Refining a minibinder against a Roadblock/LAMTOR2 domain-containing protein

The starting design is a 73-residue minibinder that lays a helix and a strand against its target, a Roadblock/LAMTOR2 domain-containing protein. Every structure and outcome here is computed, and none is measured.

Target sequence: MTQFGGEIGLNPEDILRLEPEITYITNNSNIEAIALVTETGYQIAYAALPTYTVDSDALSGIASALLMTGKLTMNSVFQESLVEAIIRADNGYVVVTNAGRFVLVGAGRDIKNLMTTVKVFRIAAQRIESNFPVL

Starting design: MLSEEEEKKVVKLLKKDFEILYKKINGEVSIDDIKIKIEEIKEDDDDKPELKAIIEVNGKKFTMILYYEKENQ

Predicted structure:
Amino acid sequence: MTQFGGEIGLNPEDILRLEPEITYITNNSNIEAIALVTETGYQIAYAALPTYTVDSDALSGIASALLMTGKLTMNSVFQESLVEAIIRADNGYVVVTNAGRFVLVGAGRDIKNLMTTVKVFRIAAQRIESNFPVL
Amino acid sequence: MLSEEEEKKVVKLLKKDFEILYKKINGEVSIDDIKIKIEEIKEDDDDKPELKAIIEVNGKKFTMILYYEKENQ
């Protein structure tokens, strides 16, 4: 079951709208950990396979740094808006994307299906954005 | 297409940021040991445009991919 933080202004109806999108990702990809965070890096939701051992705070921190780096690069050099940032290695990956006023983060080891995972993530992020737009 | 000046700026920013990420995960690294090559920007399908960087550090290879949206005025 997904864990949700209660101190960031989410009411039960917001959680009902967010939880299905996390379930959509877990049902349609081989991703091993998912976090939903604020742009400042505060975790509002986290779900991971029992076998995934990376610390959730570390994942959130890496995601915040990666997103900030990607945003700065695209905005400063090209005046373009970042959609998502990915770091891939031989044995794993991290995907970070904007999801309205939140940031959606995923990590896993199945790099062979990475593009499928990115597309599933993008759909979920678009759905979250529709319900939680940036003002 | 990236100009040489834009590419140098991108590489500089990415090296600095990858150094920070690498140190958090793996410990010490010299920025001179981080080699980055920018690959093409893809603009032509139902995916978002992308900037891809191939990063090589101590015999390990990482790919950073940034998808973005063009802003038209």

The binder's third strand pairs with the edge of the target's sheet, making backbone hydrogen bonds from Thr63, Ile65, Tyr67 and Glu69 to the stretch between target Ser81 and Arg88. Binder Leu66 nestles among target Gly70, Met74, Leu82 and Ala85. Alongside, the binder's first helix covers a largely nonpolar helical face running from target Ile62 to Phe78.

The first mutant, E6Q+M64V, gives a predicted gain. In the binder's helix, Gln6 keeps the glutamate's contact with target Val77 and also reaches Phe78, a nonpolar pair that may prefer an uncharged neighbour. In the strand, Val64 rests on target Ile87 as methionine did, and its branched side chain generally suits strands. Either mutation could be responsible, and both are kept in the working design, the best so far and the base for the next mutant.

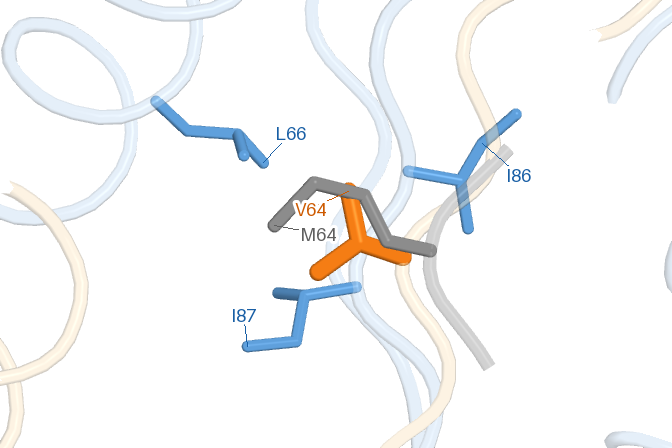
M64V beside target Leu66, Ile86 and Ile87, with the old side chain gray, the new one orange and target residues blue. Here and below, any dashes link polar atoms that lie close in one sampled model; the discussion ignores those that don't recur across predictions.

L2M+Q6G+L13F brings a large predicted loss and is discarded. Binder Leu2, Gln6 and Leu13 together cover target Leu72, Thr73, Val77 and Phe78, but the mutant cannot be placed reliably, so its contacts are unknown. Glycine may loosen the helix, or phenylalanine may be too bulky for the leucine's place.

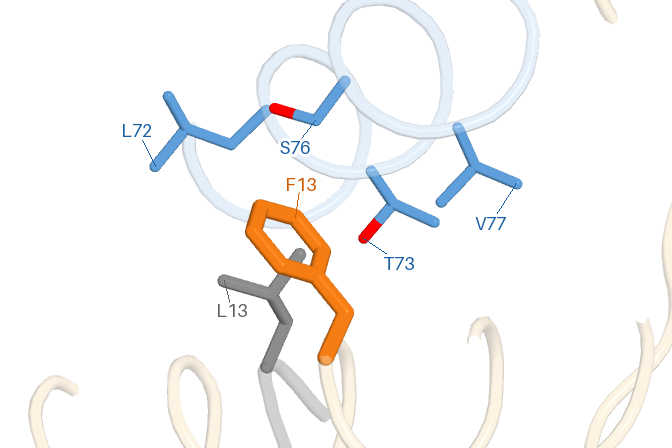
L13F with target Leu72, Thr73, Ser76 and Val77.

F62Y+E69P is predicted to be very harmful, and the working design stands. Binder Phe62 normally lies against target Ile87 and Ala89, while Glu69 pairs with the backbone of target Ser81. No trustworthy arrangement emerges for the mutant. Proline is the natural suspect, since it lacks the amide hydrogen used in strand pairing.

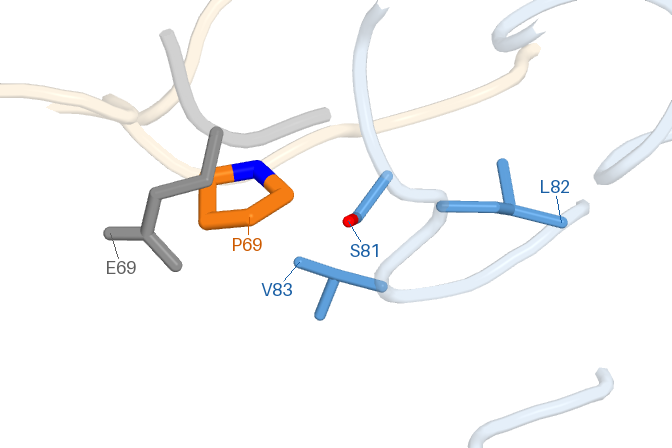
E69P next to target Ser81, Leu82 and Val83.

With E69Y+K70T, the predicted loss is large, and neither mutation is kept. Tyr69 preserves the backbone bond to target Ser81, but Thr70 only grazes target Glu80, where lysine offered close contact and an opposite charge. Binder Glu71 loses its backbone hydrogen bond to that glutamate, and binder Ile65 and Tyr67 lose contact with target Ile86 and Val118, respectively. The disturbance seems to spread along the strand.

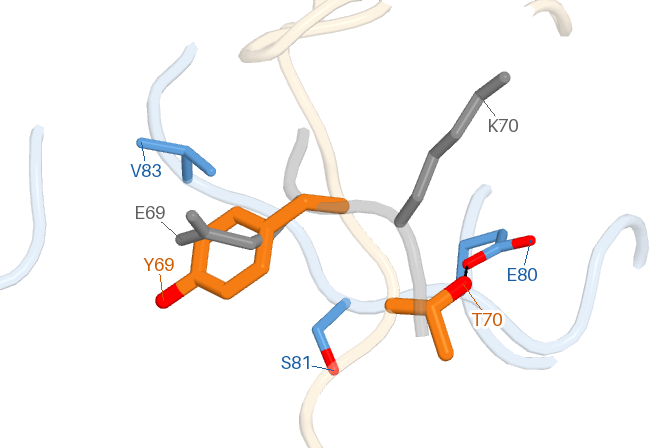
E69Y+K70T with target Glu80, Ser81 and Val83.

F62Y+T63I+E71K is predicted to be harmless but no improvement, so it is not adopted. Tyr62 keeps contact with target Ala89 while losing Ile87, and Ile63 meets target Arg88 just as threonine did. In the binder's tail, Lys71 exchanges a hydrogen bond to target Ser81 for packing against Gln79 and Ser81. The backbone bonds at both 63 and 71 survive, which may explain the tolerance.

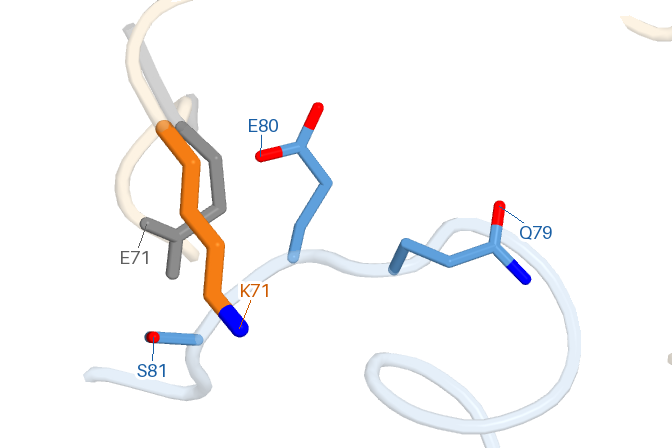
E71K beside target Gln79, Glu80 and Ser81.

K61R+Y67D is predicted to be harmful and is dropped. Binder position 61 stays at the fringe with either side chain. Asp67 retains the backbone pairing but gives up the tyrosine's contacts with target Ile86, Met115 and Val118. It forms a salt bridge with target Arg122, at the price of sitting near the negative Glu84. The new ion pair probably cannot repay both that repulsion and the uncovered nonpolar patch.

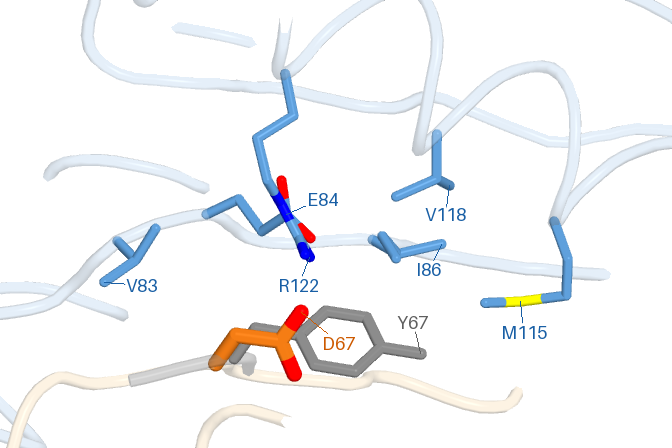
Y67D among target Glu84, Ile86, Met115, Val118 and Arg122.

D17G+K42I+F62Y yields a predicted gain, and all three mutations enter the working design. Gly17 surrenders the aspartate's hydrogen bond to target Thr69, loop position 42 has no lasting target contact before or after, and Tyr62 lies on target Ile87 and Ala89 like phenylalanine. Binder Leu21 now reaches target Leu66 and binder Lys24 reaches target Gly61, although the binder's Gln6 and Tyr67 lose some contacts. Removing a charge may let the helix settle on this nonpolar surface, but the mutations' effects cannot be separated.

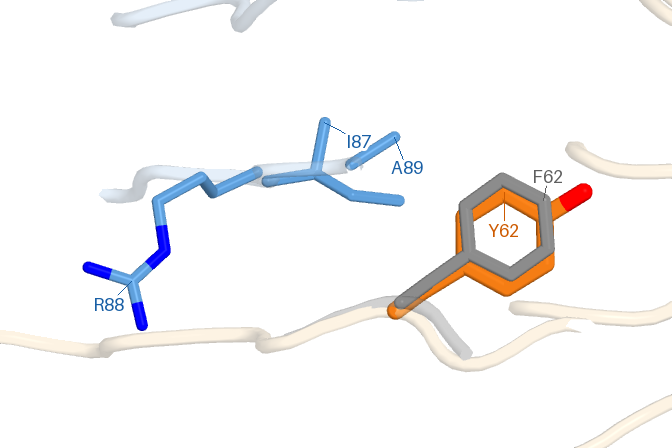
F62Y with target Ile87, Arg88 and Ala89.

The mutant L51S+E69M suffers a large predicted loss and is set aside. Leu51, on the binder's second strand, had touched target Met74 and Phe78, and Glu69 had paired with target Ser81. The new complex is too uncertain to read. A small polar serine could weaken both that hydrophobic cluster and the binder's fold, though the methionine may share the blame.

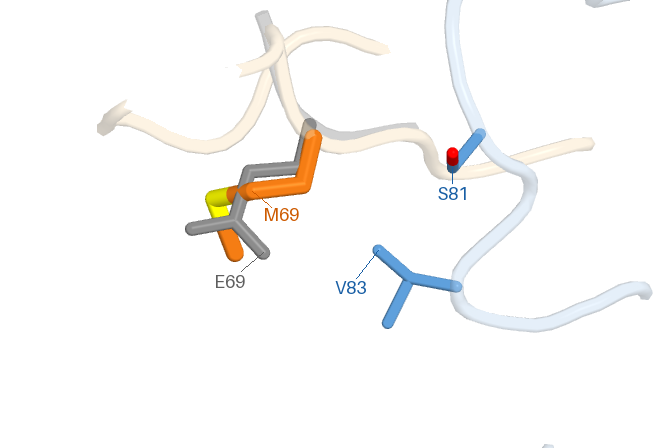
E69M near target Ser81 and Val83.

V10T+L21Q makes little predicted difference and is not retained. Thr10 holds on to target Thr73 but releases Val77 and Phe78, while Gln21 keeps target Leu66 but leaves Ile62 and Ala65. New contacts from binder Gln6 to target Phe78 and from binder Tyr67 to target Val118 may compensate for the more polar helix face.

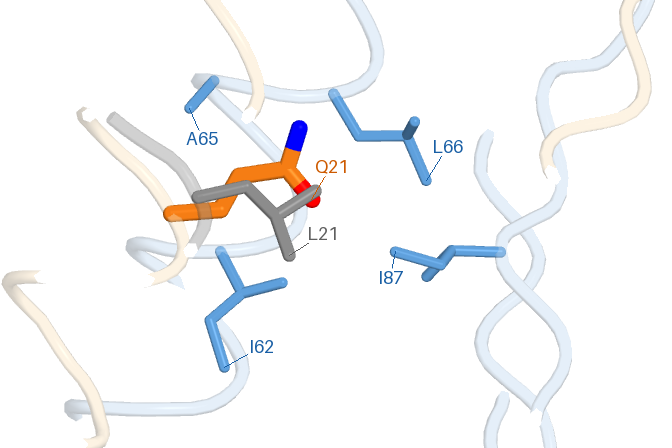
L21Q with target Ile62, Ala65, Leu66 and Ile87.

For L21W+E71D, the prediction is neutral, leaving the working design unchanged. The broad ring of Trp21 stays on target Ala65 and Leu66 and trades Ile62 for Thr69 and Ile87. Asp71 keeps the backbone bond to target Glu80 but brings the two negative charges close. These effects might cancel, or each might simply be minor.

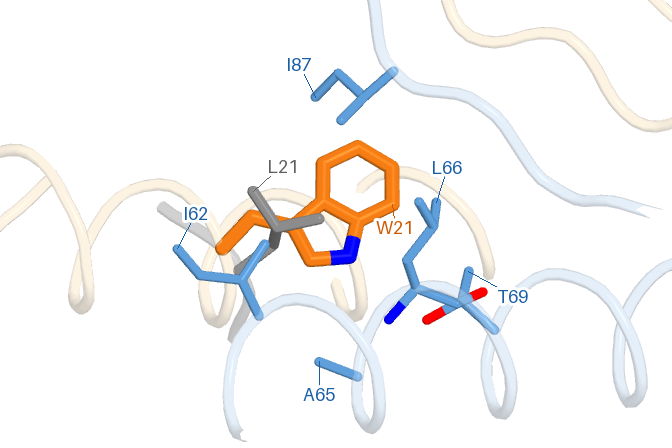
L21W among target Ile62, Ala65, Leu66, Thr69 and Ile87.

T63S+E71Q is predicted to be harmless, without a gain to carry forward. Lacking threonine's methyl group, Ser63 no longer leans on target Arg88 but still pairs with its backbone. Gln71 keeps the backbone bond to target Glu80 and adds a hydrogen bond to Ser81. Again, the main chain appears to matter more than the side chain at these binder positions.

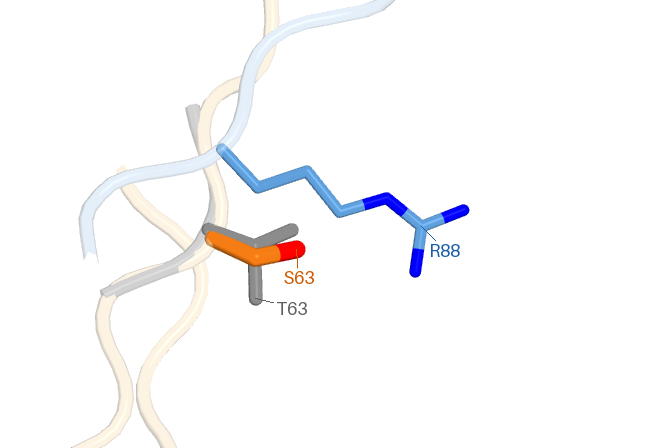
T63S beside target Arg88.

K61L+T63N+E69F produces a large predicted loss and is rejected. Leu61 remains peripheral, and Asn63 keeps the backbone bond to target Arg88 while losing its packing, as the tolerated serine did. Phe69 touches target Val83 but no longer pairs with Ser81. Binder Glu71 also loses its backbone bond to target Glu80, and binder Leu51 leaves target Phe78. Fraying at the strand's end is a plausible cause.

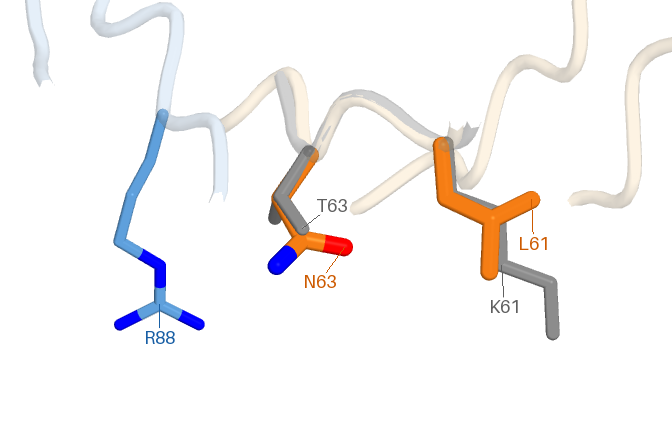
T63N+K61L with target Arg88.

Q6L+E69A is predicted to be harmful, so the working design stays. Leu6 touches target Val77 as glutamine did, and Ala69 maintains the backbone bond to target Ser81. The contacts do not explain this loss.

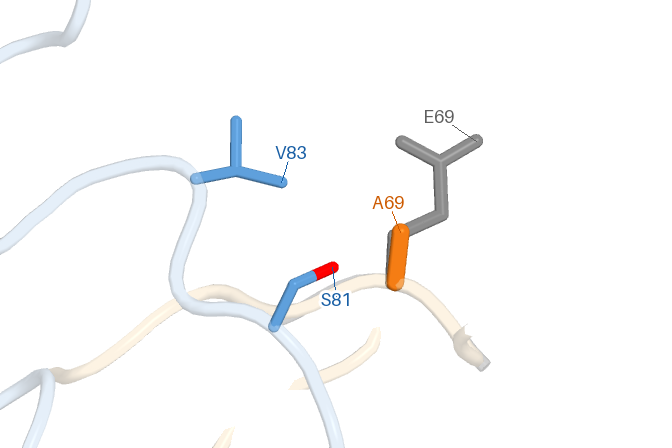
E69A next to target Ser81 and Val83.

K48R+I65V+K70D comes out as a predicted loss and is left behind. In a binder loop, Arg48 gives up the lysine's contact with target Val83 and sits near the positive Arg122. Asp70 puts a negative charge by target Glu80, where lysine had rested. Val65 preserves the backbone pairing with target Ile86, making charge repulsion the likelier explanation.

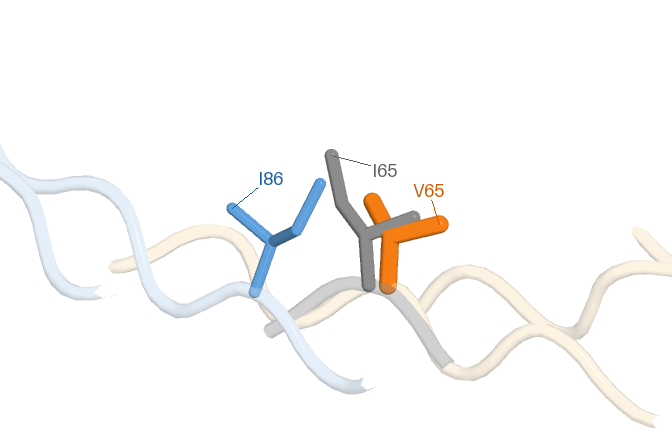
I65V beside target Ile86.

Y67F+E69I leaves the prediction about level and is not taken up. Phe67 keeps the tyrosine's contacts with target Glu84 and Ile86 and adds Met115, suggesting that the hydroxyl is dispensable. Ile69 retains the backbone bond to target Ser81 and leans on Val83. Unlike the earlier replacements for binder Glu69, isoleucine branches close to the backbone, which may help hold the strand in shape.

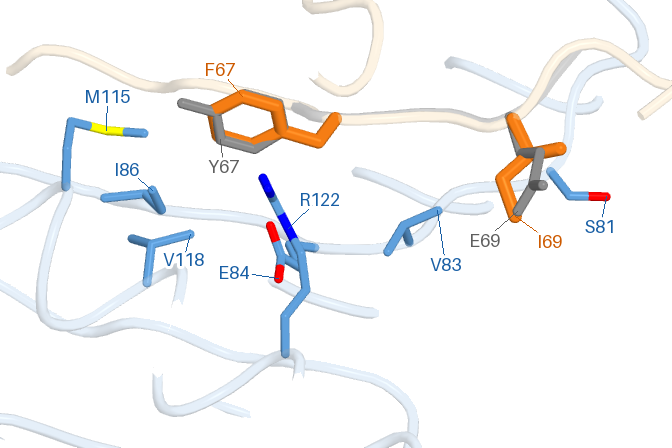
Y67F+E69I with target Ser81, Val83, Glu84, Ile86 and Met115.

K24V+Y68M is predicted to be harmless, though it does not displace the working design. Val24 covers target Gly61 and Ile62 as lysine did. Met68 keeps the tyrosine's contacts with target Met74 and Glu80 and reaches Phe78, which binder Leu51 now leaves. One nonpolar contact seems to substitute for another.

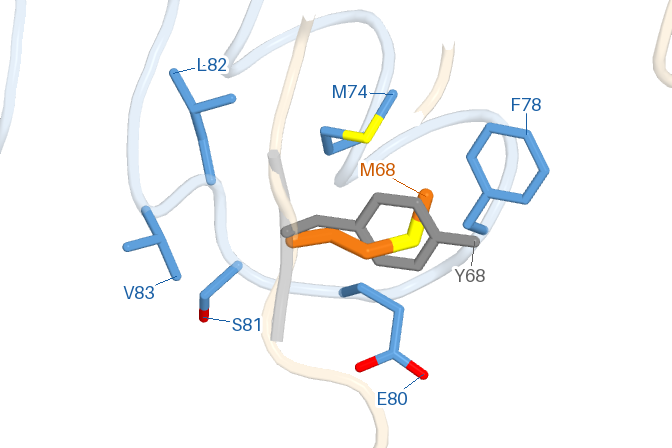
Y68M among target Met74, Phe78, Glu80 and Leu82.

G17Y+K24L is predicted to be helpful, and both mutations are kept. Where glycine hardly reached target Thr69, Tyr17 spreads over target Ala65, Leu66 and Thr69 and hydrogen-bonds to the backbone of Ile62. Leu24 keeps the lysine's contacts with target Gly61 and Ile62, while binder Leu21 and Ile25 lose some nearby packing. The tyrosine probably contributes most, as its ring suits the nonpolar surface and its hydroxyl finds a partner, but it is never tested alone.

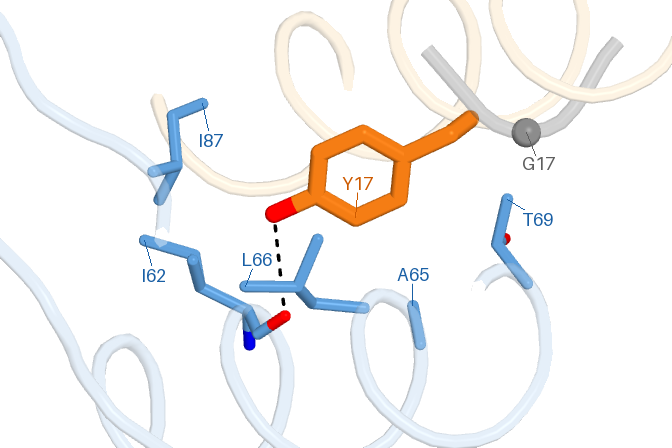
G17Y with target Ile62, Ala65, Leu66, Thr69 and Ile87.

This mutant is the best design overall. It differs from the start by E6Q+D17Y+K24L+K42I+F62Y+M64V, which together give a large predicted gain and a confidently modelled interface.

Final design: MLSEEQEKKVVKLLKKYFEILYKLINGEVSIDDIKIKIEEIIEDDDDKPELKAIIEVNGKKYTVILYYEKENQ

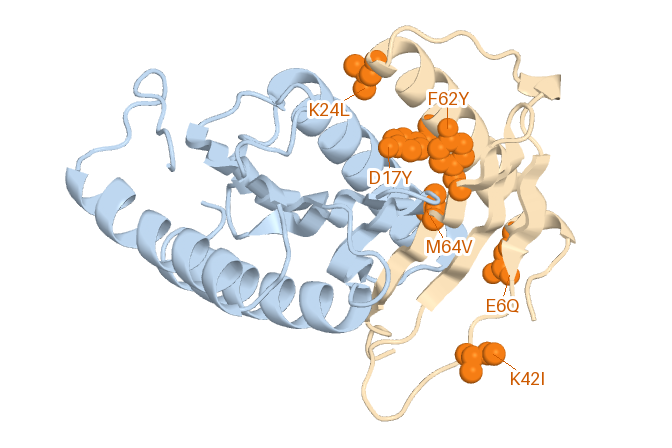
The final complex, with the target pale blue, the binder pale orange and side chains that differ from the start as orange spheres.

Against this target, the predictions favor a binder strand that stays paired from target Ser81 to Arg88, through binder positions 63, 65, 67 and 69. Nonpolar or aromatic side chains flank that seam: Tyr62 and Val64 on target Ile87, Leu66 and a tyrosine or methionine at 68 by target Met74, and a ring at 67 over target Ile86 and Met115. Binder positions 63 and 71 accept varied side chains. Position 69 looks safest as glutamate or isoleucine, although every replacement there comes with other mutations.

On the binder's helix, the predictions favor uncharged cover for the target's helical face, with glutamine at 6, tyrosine at 17 and leucine at 24, while position 21 is permissive. Leucine remains the cautious choice at binder positions 13 and 51. The features to avoid, judging from mutants with predicted losses, are proline or an aromatic ring at 69, an acid in place of the ring at 67, a negative charge at 70 beside target Glu80, and arginine at 48 near target Arg122.